The chemical problem at this site on a sulfurtransferase from a Porticoccaceae bacterium is that greasy and polar groups sit side by side. Leucine, tyrosine and proline offer nonpolar surface, while lysines, an arginine, asparagines and exposed backbone offer hydrogen bonds and positive charge. A binder has to cover the first kind without burying the second unpaired.

Target sequence: MVNSNKNLKKLDSWNSHVAEAFADELQIAFQEEHLEIVKLARSFFDEYGFSPSLRPLCKYIALNLETKKANGLYLNKLFPGSPAKNIAYIAGIPKPKNCL

The starting design is an 88-residue minibinder: SKEEKKEILELLKENFKVFEVNDGAFEEVKELIQEADDDEVEDFMDDFDDELDKMEGEPEEERKEKFAKAPKKVLKKMKKKKKKKKKK

Predicted starting complex, target first:
């Protein structure tokens, strides 16, 4: 399993099984709650052409999912430590620019 | 609202557990959030999101340390704002 997409470009051959494998590398127990967020991050990339950092992702979640889930505490619970970076890794999209 | 506070406290408890922040720190946060009005709670959530966003570009070791301190840092701002509002 080679993640040649170490945040360089969007991975086109991606599905929930690939996402789960990436989450396992981060020691995250991948659930449906994770998948819906990761899918939104991919949708954000498809729409805007770049990977979302934390605040833009939260706004996108509020518009496209639920305001209850549109905050840093929720995302850090699911993707501890560096939520936007970890979400991007699992989603197979580039690291948000703020991470470098 | 009361329902929003319950949800926020539950999320915060999970974050404190994950990052091994002590129970005394959580109780201090809980008391302040329970006493806060809706505007103060919204400010807390915004300020916390800002702190997390700042951490995203930092070295891993510093992010971990700062995350453990972020809830208290935001709470200090909240206490300062509350003190200003109720100044004699």
């Amino acid at each position: 399993m080679v993640n040649s997409n170490k945040n360089l470009k969007k991975l086109d051959s991606w599905n929930s099984h690939v996402a789960e494998a990436f989450a396992d590398e981060l020691q995250i127990a991948f659930q449906e709650e994770h998948l819906e967020i990761v899918k939104l991050a991919r949708s954000f990339f498809d729409e805007y052409g770049f990977s979302p950092s934390l605040r833009p992702l939260c706004k996108y979640i509020a518009l496209n999912l639920e305001t209850k889930k549109a905050n840093g505490l929720y995302l850090n619970k699911l993707f501890p430590g560096s939520p936007a970076k970890n979400i991007a890794y699992i989603a197979g999209i580039p690291k948000p620019k703020n991470c470098l | 609202s009361k329902e929003e506070k319950k949800e926020i406290l539950e999320l915060l408890k999970e974050n404190f557990k994950v990052f091994e922040v002590n129970d005394g720190a959580f109780e201090e946060v809980k008391e302040l959030i329970q006493e806060a009005d809706d505007d103060e709670v919204e400010d807390f959530m915004d300020d916390f999101d800002d702190e997390l966003d700042k951490m995203e570009g930092e070295p891993e070791e510093e992010r971990k340390e700062k995350f453990a301190k972020a809830p208290k840092k935001v709470l200090k701002k909240m206490k300062k704002k509350k003190k200003k509002k109720k100044k004699k």

All the structures and outcomes here are computed from predicted models of the interface, and none is measured.

At the start, binder helices 1 and 3 meet around the target's L73, which is touched by binder residues L11, L12, N15, M45 and F48. Acidic side chains on helix 3 face the target's R55, and E56, in the following loop, reaches the target's S82, A84 and K85. Each candidate is made from the best design so far, the working design, and is compared with it. Mutations always refer to the binder.

E7F ranks far worse than the starting design. In helix 1, E7 lies against the target's K68 and forms a salt bridge with it. Phenylalanine removes that charge pairing and puts a bulky ring beside a lysine. No reliable pose is predicted for the variant, so lost charge and added bulk remain possible causes that cannot be separated.

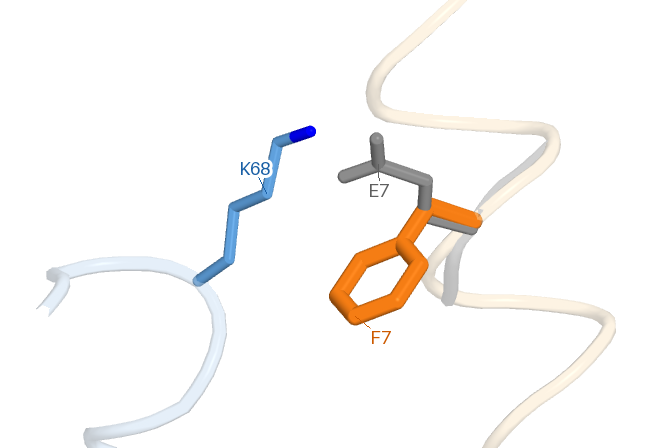
E7F near the target's K68, with the variant laid onto the earlier pose, the old side chain in gray, the new one in orange and the target in blue. These views use one predicted model apiece and draw its polar contacts as dashes; the description keeps to bonds found in a majority of the models.

K66A leaves the ranking essentially unchanged. This helix 4 position has no persistent contact with the target as either lysine or alanine, so the long, charged side chain appears to do little for the interface. The working design keeps K66.

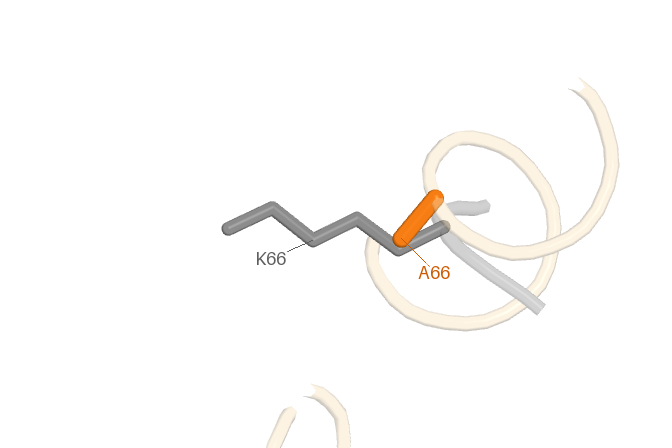
K66A, with no target residue close enough to be drawn.

With D49S, the design ranks about the same. D49, in helix 3, rests against the target's R55 and N71 and hydrogen bonds to the backbone of G72. Serine gives up the packing but retains the hydrogen bond, which suggests that a small polar group can do the useful part of this job. With no gain, D49 stays.

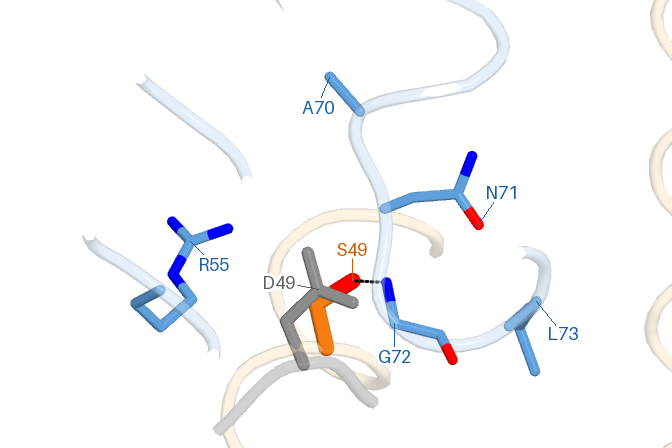
D49S beside the target's R55, N71, G72 and L73.

E56D is predicted to improve binding and becomes the working design. Like glutamate, aspartate at this loop position packs against the target's S82 and A84 and hydrogen bonds to the backbone of A84 and K85. A carboxylate is a natural partner for backbone NH groups, and aspartate presents one on a shorter, less flexible arm.

The contacts change around it: the binder's G57 backbone and R63 gain hydrogen bonds to the target's S82, while V18 loosens from the target's P80 and L52 from its L54. Plausibly the shorter side chain draws the binder loop closer.

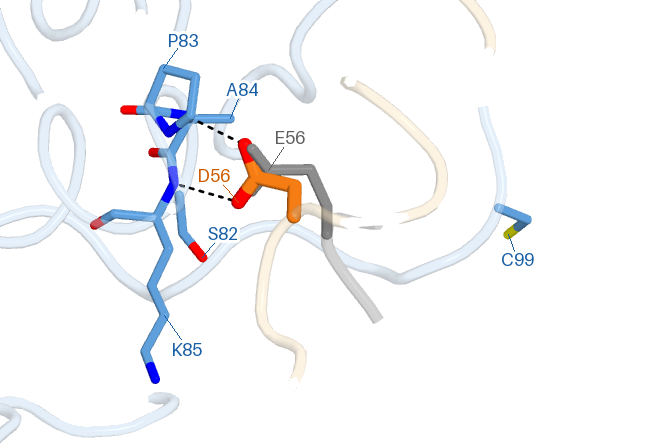
E56D with the target's S82, P83, A84, K85 and C99.

M45W+D49N is predicted to destabilize the complex severely. Both positions are in helix 3, where M45 covers the target's N71 and L73, and D49 touches N71 and bonds to the G72 backbone. The variant has no dependable pose. Since position 49 tolerates serine, it is tempting to blame a rigid indole crowding the space of a flexible methionine, but neither mutation is tested alone. Both are dropped.

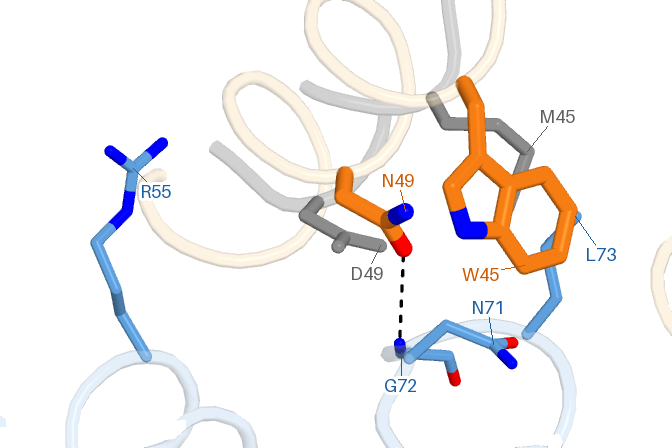
M45W+D49N near the target's R55, N71, G72 and L73.

F48W+D53H+D56L also ranks far below the working design. In helix 3, F48 packs on the target's L73, and D53 lies against its L54 and R55 with a hydrogen bond to the L54 backbone. The mutations enlarge the ring at 48, remove the negative charge near the arginine, and replace the backbone-binding carboxylate at 56 with a side chain that cannot hydrogen bond. Any of these could be costly, and the prediction yields no trustworthy arrangement to tell them apart.

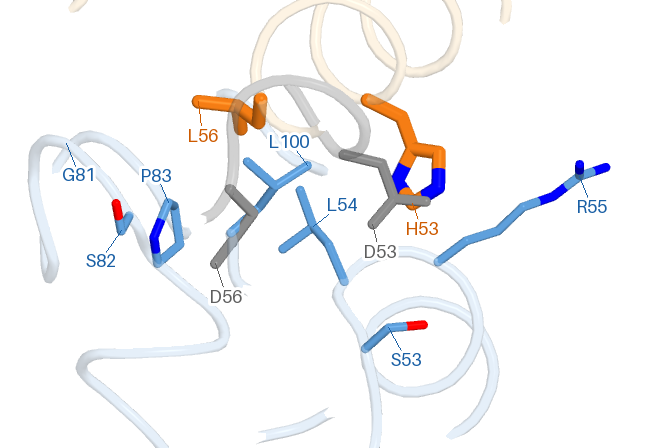
D53H and D56L near the target's S53, L54, R55, G81, S82 and P83.

V18I is predicted to stabilize the complex and is carried forward. In the working design, V18 of helix 1 only grazes the target's P80. Isoleucine keeps the branched shape and adds a carbon, enough to settle against the proline ring. The binder's L52 also gains contact with the target's L73. This looks like a small nonpolar gap being filled.

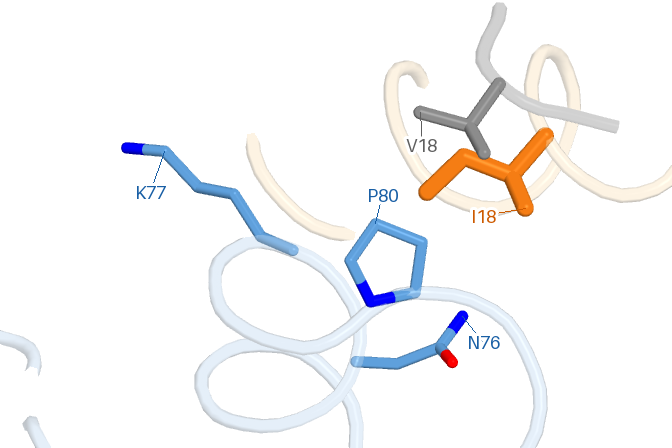
V18I facing the target's N76, K77 and P80.

For L11F+D46Q+M55L, the prediction is badly impaired binding. L11, in helix 1, fits against the target's L73, Y74 and K77. In helix 3, D46 forms a salt bridge with the target's R55, and M55 just brushes S82. An aromatic ring may be too large for the leucine's place, and glutamine cannot preserve the charge pair. With no credible pose, though, the loss belongs to the set as a whole, and none of it is kept.

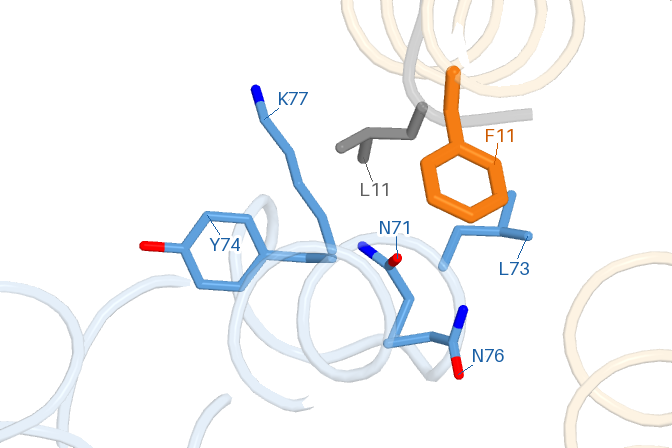
L11F among the target's N71, L73, Y74, N76 and K77.

I18T ranks worse, so isoleucine stays. Threonine is about the size of valine and, like valine, makes only glancing contact with the target's P80. It also offers a hydroxyl to a nonpolar ring. All the variants at 18 fit the inference that this position benefits from enough hydrocarbon to reach the proline.

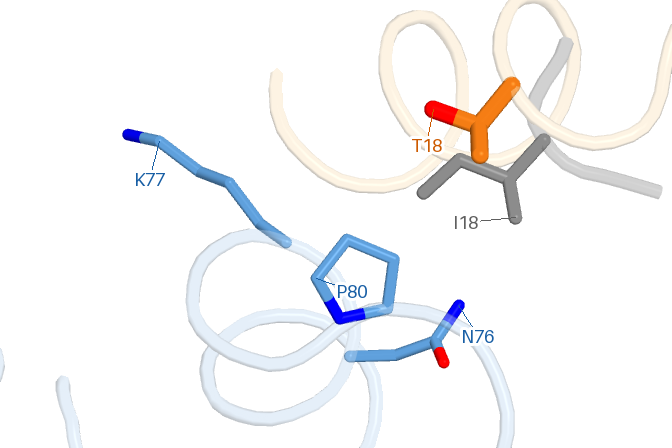
I18T next to the target's N76, K77 and P80.

N15Y is predicted to impair binding heavily. N15, in helix 1, packs against the target's L73 and N76 while hydrogen bonding to the L73 backbone and to N76. Its compact amide can both donate and accept, whereas tyrosine carries its polar group at the far end of a large ring. The variant does not settle into a reliable pose, consistent with a poor match in size, bonding geometry or both.

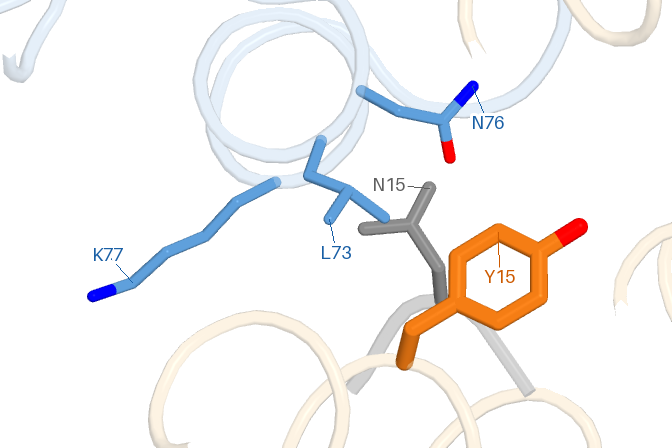
N15Y with the target's L73, N76 and K77.

E4K+A25L+D53E ranks better, and all three mutations enter the working design. Position 4 in helix 1 and position 25 in helix 2 make no lasting target contact before or after. At 53, glutamate retains the aspartate's packing on the target's L54 and R55 and its bond to the L54 backbone, and adds hydrogen bonds to the target's S53 and the R55 backbone. The binder's D56 also picks up contact with the target's C99.

The longer reach of E53 is the most visible explanation, but it is not isolated. The other mutations could contribute through the binder's charge or fold.

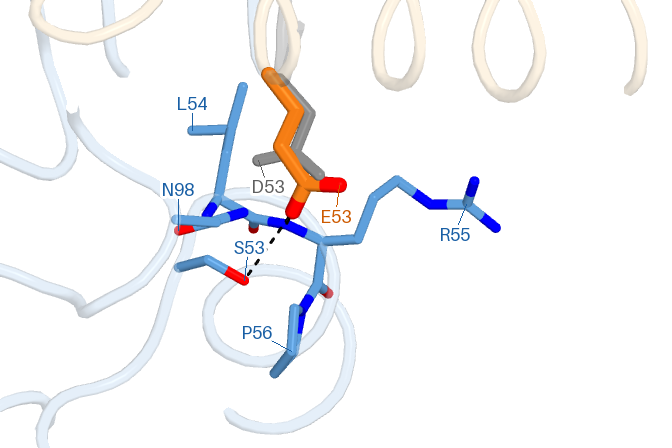
D53E beside the target's S53, L54, R55, P56 and N98.

E20K+P71V is predicted to improve binding further and is adopted. Neither loop position 20 nor helix 4 position 71 holds a contact with the target, with the old residues or the new. The only gain is that the binder's E53 now packs against the target's S53. Replacing a helical proline could steady the binder, but the contacts do not really explain this result.

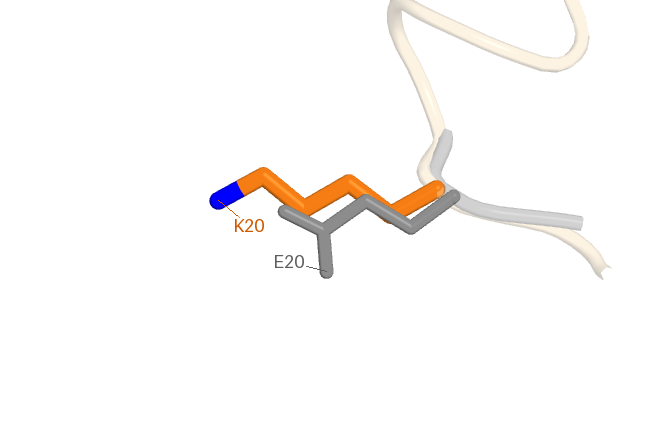
E20K, with no target residue near enough to appear.

V29F ranks better too, giving a new working design. This helix 2 position stays off the target as both valine and phenylalanine. Elsewhere, the binder's R63 trades its hydrogen bond to the target's S82 for one to the G81 backbone. The larger ring may adjust how the binder's helices pack together, though such an indirect effect is only a guess.

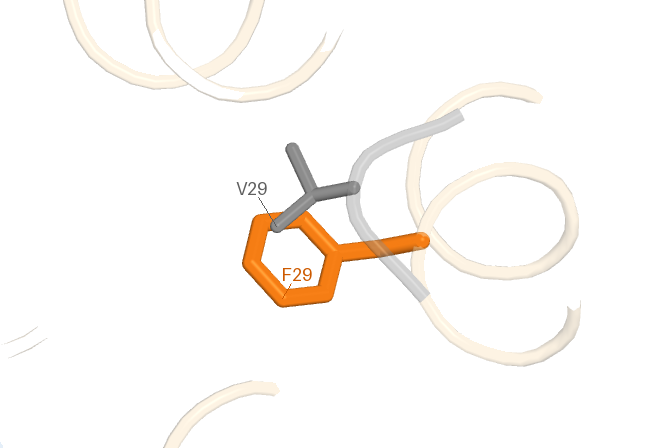
V29F, with no target residue within drawing range.

D56Y is predicted to destabilize the complex greatly. Tyrosine loses the aspartate's packing on the target's S82 and A84 and its bonds to the A84 and K85 backbone, and lies against C99 and L100 instead. The binder's E53 also lets go of R55, and R63 of G81. Helix 1 gains contacts with the target's K77 and P80, including a salt bridge from E14 to K77, but these apparently cannot replace the polar anchoring. D56 stays.

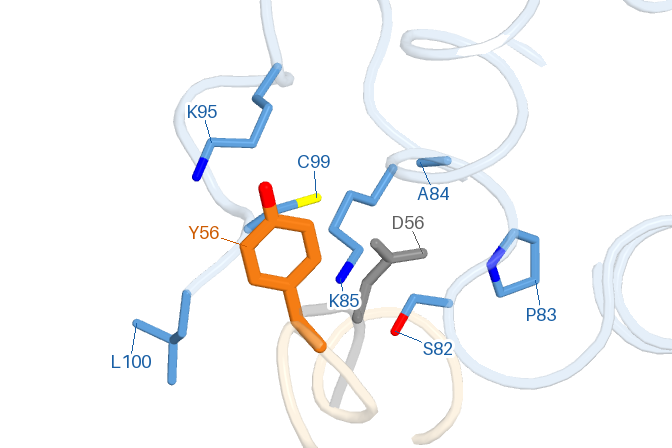
D56Y with the target's S82, A84, K85, C99 and L100.

N15L+D56E+P59S ranks much worse than the working design. Leucine at 15 packs on the target's L73, N76 and K77 but makes none of the asparagine's hydrogen bonds. Glutamate at 56 spreads onto the target's P83 and C99 and keeps the bond to the A84 backbone, while losing the one to K85. Loop position 59 stays clear of the target either way.

The binder's F19 also comes off N76, and R55 loses its salt bridge with the binder's D46 and its backbone bond with E53. Polar contacts thus weaken in several places, with no single mutation clearly responsible.

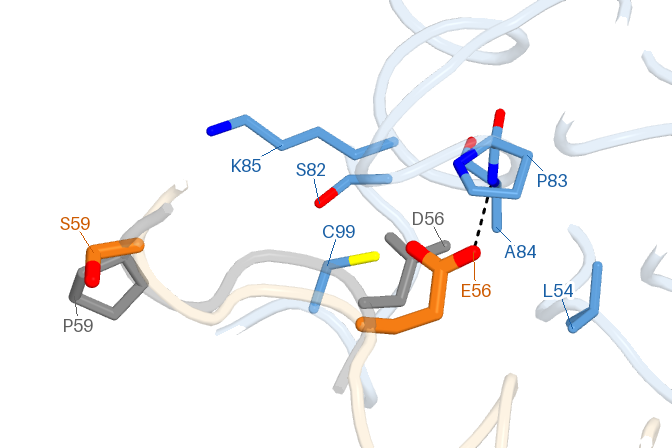
D56E and P59S, shown with the target's L54, S82, P83, A84, K85 and C99.

N15I alone is predicted to impair binding sharply. Isoleucine touches the target's L73, N76 and K77, but the hydrogen bonds to the L73 backbone and N76 disappear, as does the binder's R63 bond to G81. New helix 1 contacts with K77 and P80 do not compensate. Since isoleucine is close to asparagine in size, the likely lesson is that this spot needs the amide's hydrogen bonding, which fits the tyrosine and leucine variants too.

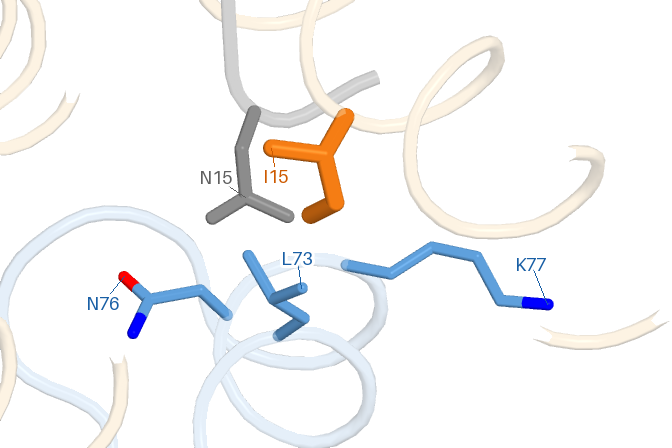
N15I against the target's L73, N76 and K77.

F67L drops the design far down the ranking. F67 reaches from helix 4 to pack on the target's L73, and leucine no longer holds that contact. The swap keeps the position hydrophobic, so the ring's size and reach seem to matter, perhaps also for supporting the binder's own core. F67 is retained.

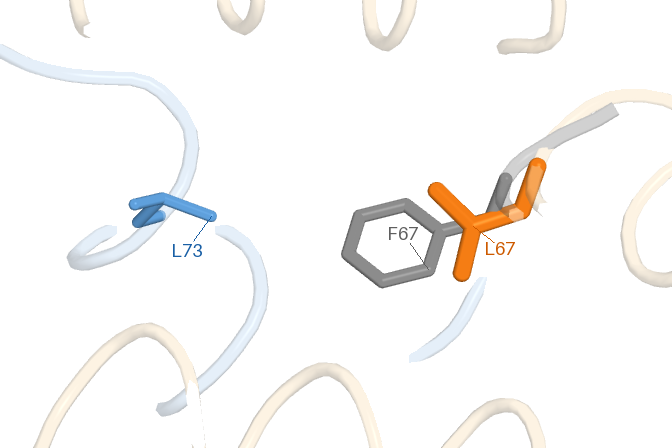
F67L and the target's L73.

N15L+D56E, with P59 left in place, is predicted to destabilize the complex strongly. L15 again trades hydrogen bonds for packing on the target's L73, N76 and K77, and the binder's F19 loses N76. This time E56 keeps the bonds to both the A84 and K85 backbone, adds packing on P83 and C99, and forms a backbone-to-backbone bond with the target's L100. The binder's E14 and R63 gain polar contacts with K77 and S82 as well.

The large loss therefore does not require P59S, and extra contacts do not rescue it. N15L is the likelier culprit given N15I, although D56E also reverses an earlier gain.

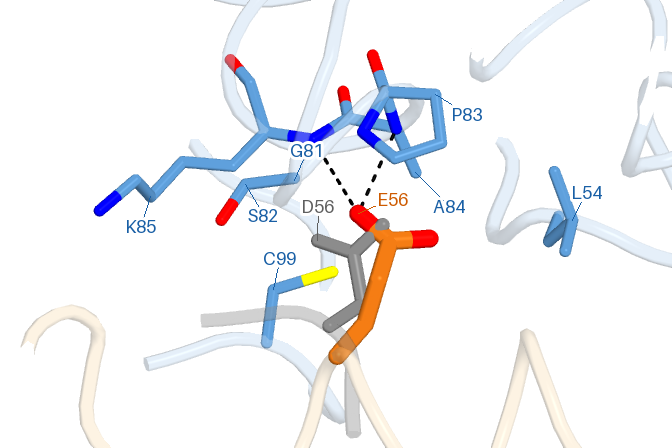
D56E near the target's G81, S82, P83, A84, K85 and C99.

The best design overall is the one reached with V29F, which carries E4K+V18I+E20K+A25L+V29F+D53E+E56D+P71V. It ranks far better than the start, and its interface is predicted with confidence.

Final sequence: SKEKKKEILELLKENFKIFKVNDGLFEEFKELIQEADDDEVEDFMDDFDDELEKMDGEPEEERKEKFAKAVKKVLKKMKKKKKKKKKK

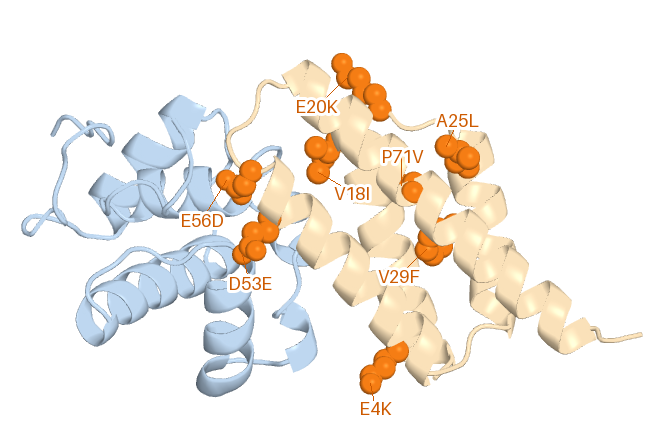
The whole final complex, with the target in pale blue, the binder in pale orange and the side chains that differ from the start as orange spheres.

For this target, the predictions favor a close-fitting nonpolar cradle around its L73, built from the binder's L11, L12, M45, F48, L52 and F67, with an aromatic ring kept at 67. Beside it, they favor asparagine at 15 to bond with the target's L73 backbone and N76, and isoleucine at 18 to reach P80. The polar side is best served by a short carboxylate at 56 for the A84 and K85 backbone, with G57 and R63 bonding to the neighboring target loop. Acids at 46, 50 and 53 surround the target's R55, with glutamate at 53 supported as part of a combination, and either aspartate or serine at 49 can bond to G72.

The predictions disfavor hydrophobic replacements at 15 and 56, a ring in place of E7, and smaller side chains at 18 and 67. Enlarging 11, 45 or 48 is suspect as well, though each is tried only alongside other mutations. Added packing appears to help where it fills a nonpolar gap, and to hurt where it displaces a well-placed hydrogen bond.